The starting design is a nanobody set against a largely helical surface of its target, a MAE-28990/MAE-18760-like HEPN domain-containing protein from Halobacteriales.

Target: MDPYCESAENLDRLRLKIGHLEEEWQEIYENWDDRENIRSVEEDIIPLIISTHAAIEDLTAHLILAFVVKDSFSERAFEYFYSGMSQSHRERLLVNCEILSNQTQGRISNFKGLRNDVAHGTFMQIGWHRDDVPKKMNDAFEVLNKFERAFTDREFIEEIYQGNNKI

Starting nanobody: QVQLQESGGGLVQAGGSLRLSCVASGRTFGSYIMVWFRQAPGKERKFVAAIHGSRTTLAESVKGRFTISRDNAKNTVHLQMNSLKPEDTAVYYCHSADYSGTNQYWGKGTQVTVSS

Predicted complex (target, then binder):
């Protein structure tokens, strides 16, 4: 069925990675209003934003393998989708194949805003006081949780293959 | 347990170059995120650059001047700093995060001073 997600070890690693990213976010968020040292917030959250964005990109490429590509070319196809295709093209492909919903793509786009703020330096100056940081982080984990279901929830996977549901 | 050690800092004239290195001892960190932060005197610590696998992120203030790279065989991350400005004067810190085990590590820092 899905050779790259069928191994119990690979599925456990995926769940563990997403779980650990989410645990770190929850620890930061639980102390959001009590953080008096903006430096500490930036030092904790910037690596998390970058790592969470990388996880979304990695899993987006794997969704193409899972729902678009046939078995016999998975490794070569993965290299193309992982290294040769941009994230926006991966998302566009999945949306146009009716595998990824516009809502989920919108959540990915909202989260990309935080990653861009890290690169532009604006987050480090005003990130603590940004009203939308928790919303954008929660968008990222809504995406990751849907991606996890698309690899682990047999009923959800079958509905996607049948065209009865989307990620 | 991972220990991070920065090197390559020093005094340089404006317009010059320096190459910082961060060596990890202990576990191999090829899949870990590696981040450079810097702290100017009297200022808060700021993001400079990150590398995660082959993906890099650079702060806008250093794009086109700084490059981050990784040598996994030597467990080393490099920050190539070109066209240095006095505003780049800071202590540069190497940081690593491993979200598979919730571990985070910091180096002790290396001083970079850019004279005008």
């Amino acid at each position: 069925m899905d050779p790259y997600c069928e191994s119990a070890e690979n599925l456990d690693r995926l769940r563990l990675k997403i779980g650990h990213l989410e645990e770190e976010w929850q620890e930061i968020y639980e102390n959001w209003d009590d953080r008096e040292n903006i430096r500490s917030v930036e030092e904790d959250i910037i690596p998390l934003i970058i790592s969470t964005h990388a996880a979304i990109e990695d899993l987006t490429a794997h969704l193409i393998l899972a729902f678009v590509v046939k078995d016999s070319f998975s490794e070569r196809a993965f290299e193309y989708f992982y290294s040769g295709m941009s994230q926006s093209h991966r998302e566009r492909l999945l949306v146009n194949c009716e595998i990824l919903s516009n809502q989920t793509q919108g959540r990915i786009s909202n989260f990309k805003g935080l990653r861009n703020d890290v690169a532009h330096g604006t987050f480090m100056q005003i990130g603590w006081h940004r009203d939308d940081v928790p919303k954008k982080m929660n968008d990222a984990f809504e995406v990751l949780n849907k991606f996890e279901r698309a690899f682990t929830d047999r009923e959800f996977i079958e509905e996607i293959y049948q065209g009865n549901n989307k990620i | 347990q991972v220990q991070l050690q920065e090197s390559g800092g020093g005094l340089v004239q404006a317009g010059g170059s320096l190459r910082l290195s961060c060596v990890a001892s202990g576990r191999t960190f090829g899949s870990y995120i590696m981040v450079w932060f810097r702290q100017a005197p009297g200022k808060e610590r700021k993001f400079v650059a990150a590398i995660h696998g082959s993906r890099t992120t650079l702060a806008e203030s250093v794009k086109g001047r700084f490059t981050i790279s990784r040598d996994n065989a030597k467990n080393t991350v490099h920050l190539q700093m070109n066209s240095l400005k006095p505003e780049d004067t800071a202590v540069y810190y190497c940081h690593s995060a491993d979200y598979s085990g919730t571990n985070q590590y910091w180096g002790k820092g290396t001083q970079v001073t850019v004279s005008s």

Numbering is sequential along each chain, without an antibody scheme. The nanobody's I33, V35 and F47 cover a hydrophobic patch around target P47 and I50. CDR2 reaches target S51 to D58, CDR3 lies against H20 to E24, and framework R45 and W106 meet target E43. All structures and outcomes here are computed predictions, and real binding may differ.

Substitutions are in the nanobody, and each design is built on and compared with the reference, the best design so far.

## H52Y

H52, in CDR2, rests against target S51 and A54. Tyrosine here is predicted to be severely damaging, leaving no reliable pose. The larger ring probably lacks room against the helix.

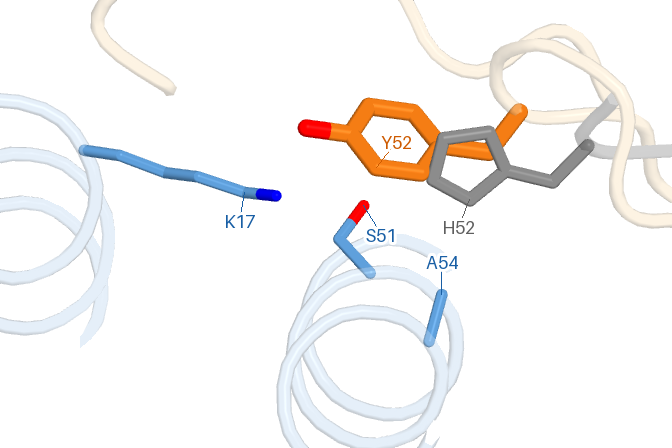
H52Y near target K17, S51 and A54, with the old side chain gray, the new one orange and target residues blue. These views use one predicted model apiece and draw its polar contacts as dashes; some don't hold up in repeat predictions, and the text doesn't count them.

## R55A

CDR2's R55 lies along target A54 and E57, forms salt bridges with E57 and D58, and hydrogen-bonds to Y82. The prediction for alanine is very damaging, and the nanobody cannot be placed confidently. A methyl group presumably replaces neither arginine's reach nor its charge.

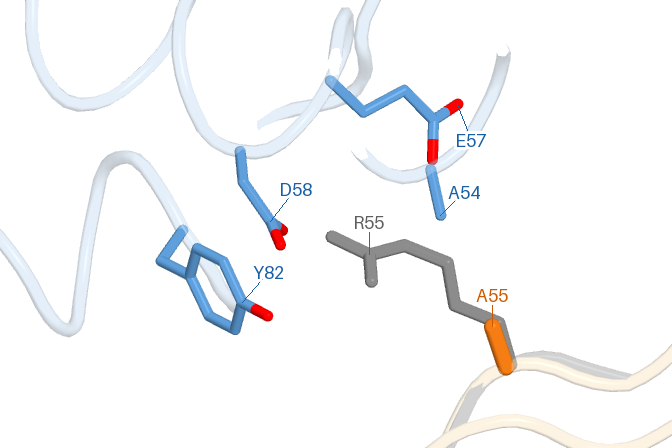
R55A with target A54, E57, D58 and Y82.

## A59L

A59, in CDR2, only grazes target A119. Leucine is predicted to be strongly advantageous and enters the reference. It brushes target V118 through G121, while the nanobody's T57 gains packing against target I50. Such light contacts hardly explain the gain, though the loop may sit better.

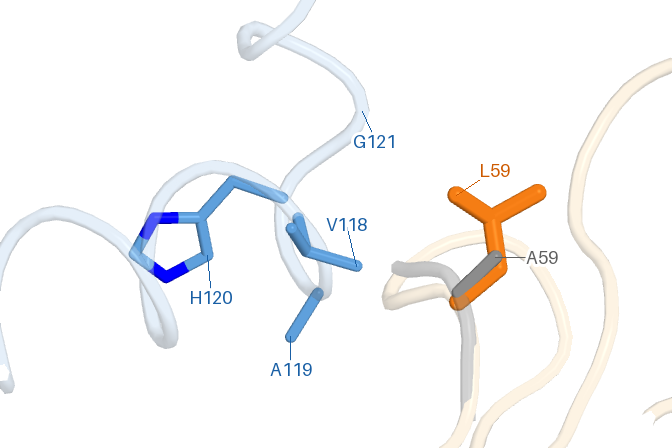
A59L with target V118, A119, H120 and G121.

## H52K + L58F

In the reference, H52 contacts target S51, and L58, also in CDR2, skims A119. Together the substitutions are predicted to be highly damaging, with no dependable pose. Lysine, like tyrosine, may fit poorly in histidine's place, but the phenylalanine could also be responsible.

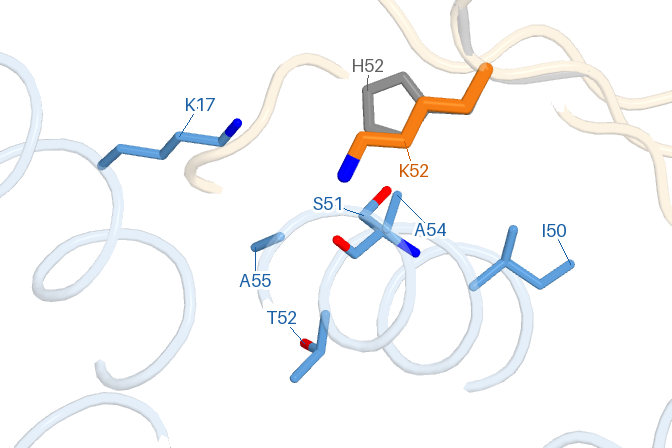
H52K among target K17, I50, S51 and A54.

## L58T + Y99A

L58 is peripheral, beside target A119. CDR3's Y99 packs against target L21, E24, P47, L48 and S51 and hydrogen-bonds to the L48 backbone. This pair is predicted to be very damaging, and the docking becomes uncertain. Losing the well-packed ring is the likelier cause, though neither substitution is tested alone.

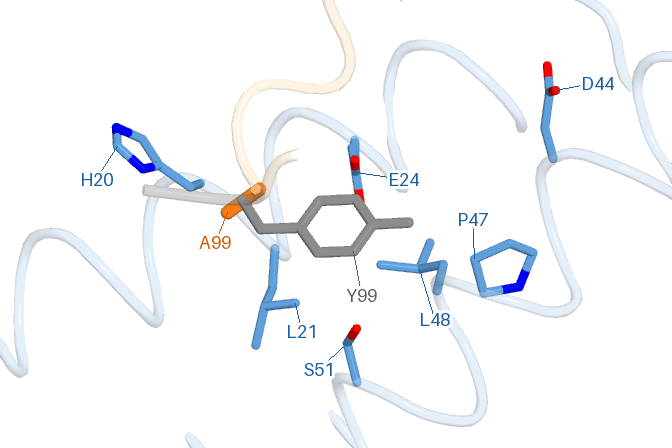
Y99A with target H20, L21, E24, P47, L48 and S51.

## R55L + L58F

R55 pairs with target E57 and D58 and touches A54, while L58 has its slight contact with A119. A severely damaging effect is predicted, without a trustworthy pose. Leucine, like alanine, cannot form salt bridges, which suggests that charge matters at 55. The contribution of L58F remains unresolved.

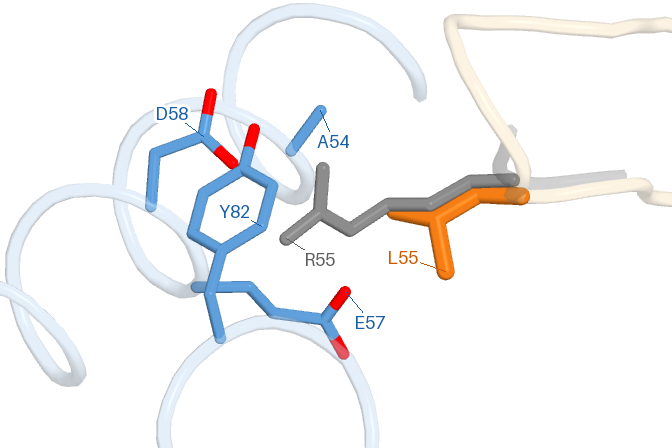
R55L with target A54, E57, D58 and Y82.

## V35Y

V35, in CDR1, sits against target P47. Tyrosine is predicted to be heavily damaging, and no convincing complex emerges. Although aromatic rings often pack well on proline, this space seems too tight for one.

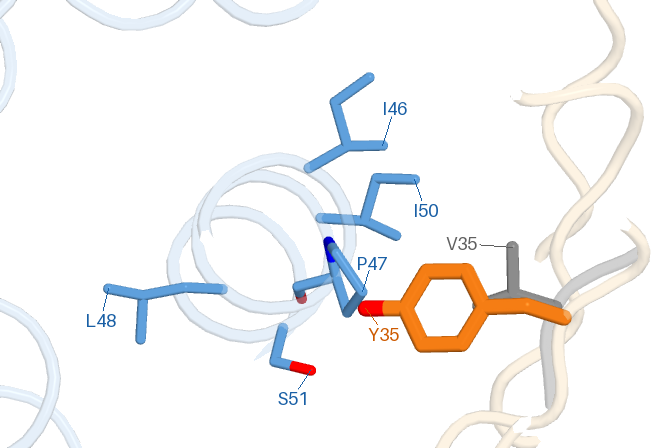
V35Y with target I46, P47, L48, I50 and S51.

## L58I + Q104K

L58 skirts target A119, and CDR3's Q104 hydrogen-bonds to target E24. The combination is predicted to be advantageous and becomes the reference. I58 stays marginal, whereas K104 packs against target D44 and forms salt bridges with both E24 and D44. A positive charge between these carboxylates is the plausible source of the gain.

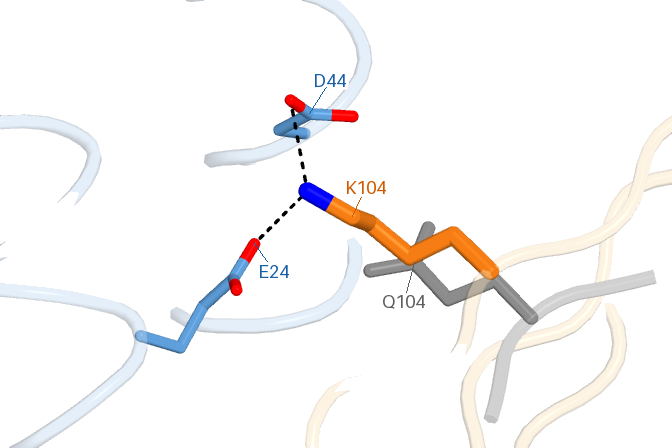
Q104K with target E24 and D44.

## T57K + G101D

CDR2's T57 packs against target I50, and CDR3's G101 lies just within reach of H20. The design is predicted to be very damaging, with no well-defined pose. Lysine might crowd I50 or repel target R115, and aspartate might strain CDR3, but their effects cannot be separated.

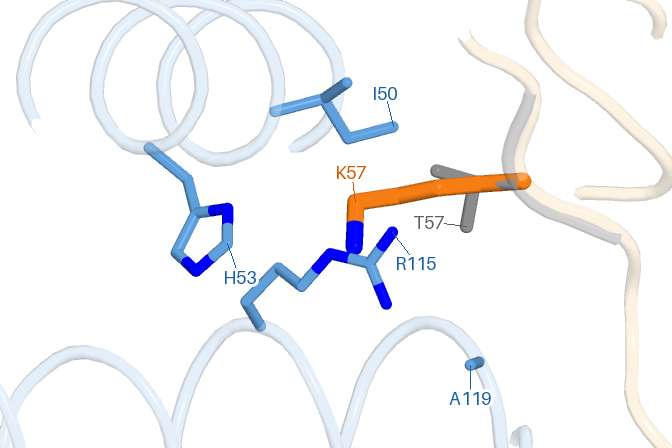
T57K with target I50, H53, R115 and A119.

## S100N

S100, in CDR3, hydrogen-bonds through its backbone to target H20. Asparagine is predicted to be tolerated, with no real gain, so serine stays. The bond persists, as expected of one that needs no particular side chain.

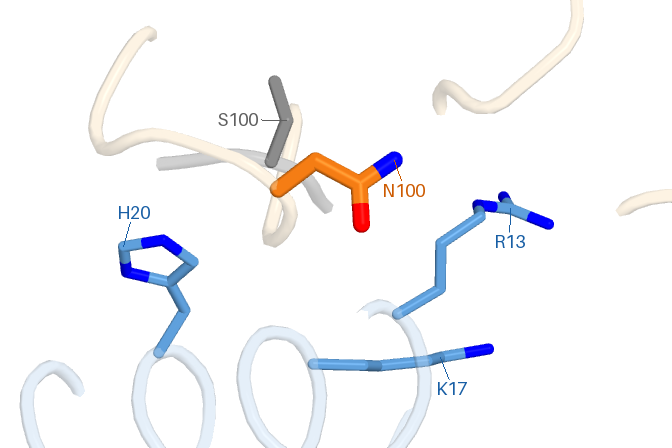
S100N near target R13, K17 and H20.

## I58L

I58 makes only a glancing contact with target A119. Restoring leucine is predicted to be tolerated, and the reference is unchanged. The contact remains slight. Since this design keeps K104 and fares about as well, the earlier gain can be assigned to Q104K.

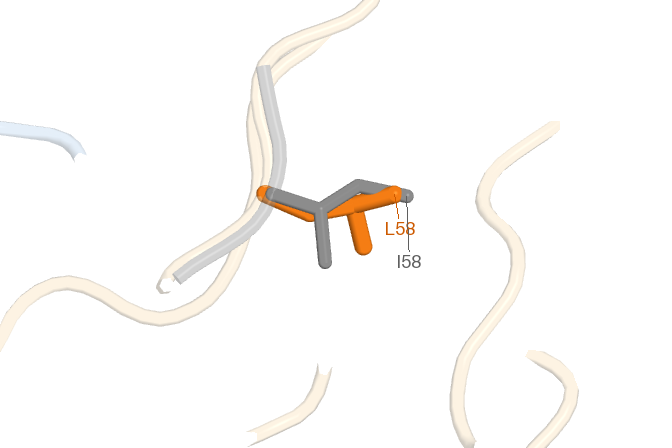
Close-up of I58L, with no target residue near enough to draw.

## I58Q

The same isoleucine beside target A119 now becomes polar. Glutamine is predicted to be tolerated without benefit and is not kept. It too just grazes A119, suggesting that this position need not be hydrophobic.

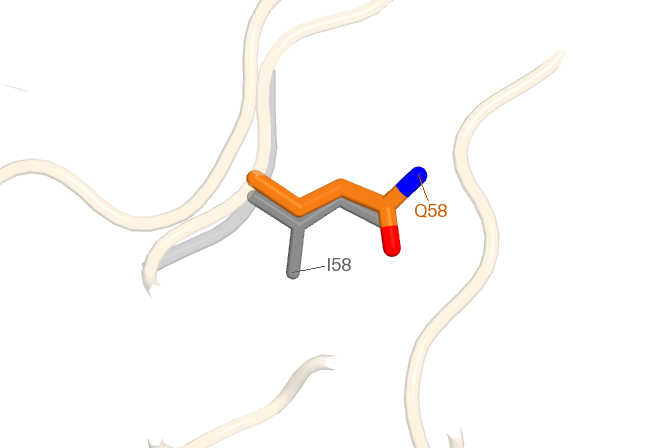
I58Q, with no target residue close enough to show.

## T57S

T57 leans on target I50, and serine removes only its methyl group. The predicted effect is strongly damaging. S57 scarcely reaches I50, so that methyl probably supplies important hydrophobic packing.

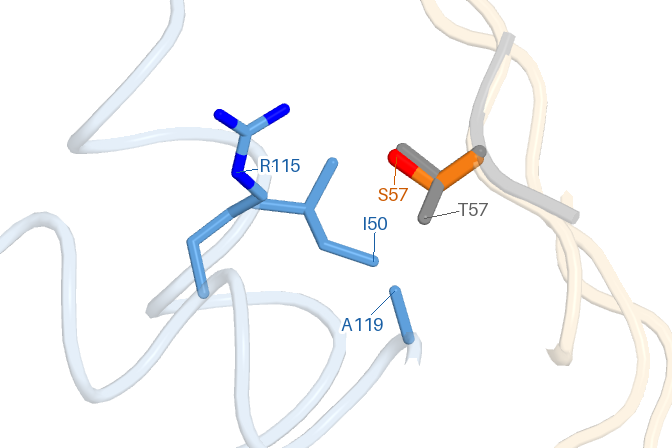
T57S with target I50, R115 and A119.

## A50G

The nanobody's A50, in CDR2, lightly touches target I50. Glycine is predicted to be advantageous and joins the reference. Its own contact stays faint, but R55 gains packing on target E57 and a hydrogen bond to the Y82 backbone, and the T56 backbone bonds to target R115. The S100 bond to target H20 is lost. Removing the methyl may let CDR2 settle closer.

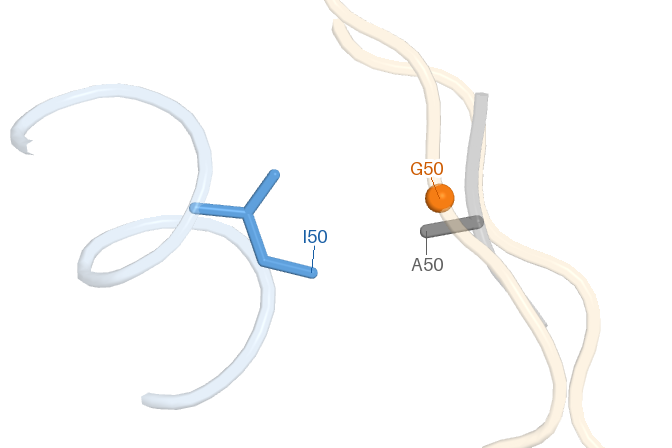
A50G beside target I50.

## S54D + Y99F

CDR2's S54 grazes target Y82. Y99 packs against target H20, L21, E24 and L48 and hydrogen-bonds to the P47 and L48 backbone. The pair is predicted to be tolerated, about level with the reference, and is not adopted. D54 now packs on Y82, while F99 loses the hydrogen bonds but adds packing on P47 and S51. The ring seems to matter more than its hydroxyl, although D54 could mask a cost.

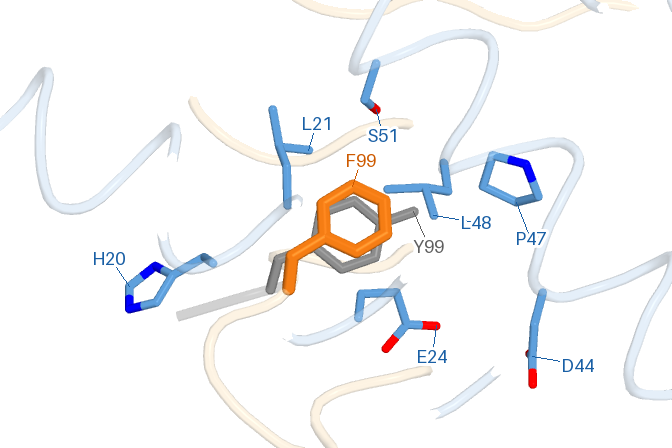
Y99F with target H20, L21, E24, P47, L48 and S51.

## The resulting design

The best design carries A50G + L58I + A59L + Q104K. It is predicted to be far better than the start, with a confidently modelled interface.

Final nanobody: QVQLQESGGGLVQAGGSLRLSCVASGRTFGSYIMVWFRQAPGKERKFVAGIHGSRTTILESVKGRFTISRDNAKNTVHLQMNSLKPEDTAVYYCHSADYSGTNKYWGKGTQVTVSS

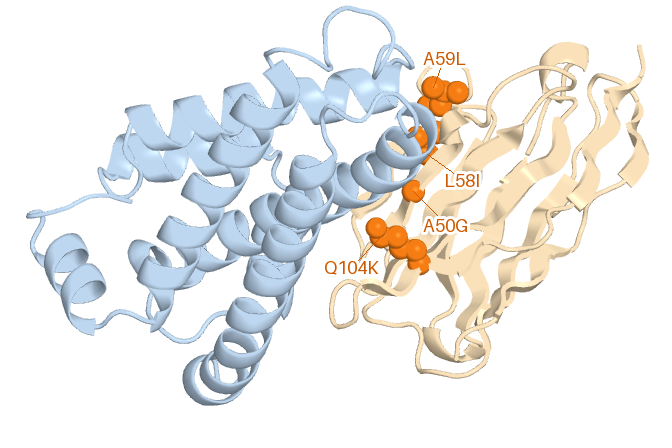
The whole final complex, with the target pale blue, the nanobody pale orange and side chains that differ from the start as orange spheres.

## What this target wants

The predictions favor close hydrophobic packing over target P47 and I50, supplied by the nanobody's I33, V35, F47 and T57, with an aromatic ring at 99 against target L21 and L48. They also favor positive charges facing the acidic patches: R55 at target E57 and D58, and K104 at E24 and D44, alongside the unchanged R45 at E43. Glycine at 50 and leucine at 59 appear to help seat CDR2.

There is some latitude at nanobody positions 58 and 100, though phenylalanine at 58 appears only in designs that fare badly. The changes to avoid, on these predictions, are bulky rings at 35 or 52, loss of arginine at 55, trimming threonine 57 to serine, and probably removing the ring at 99.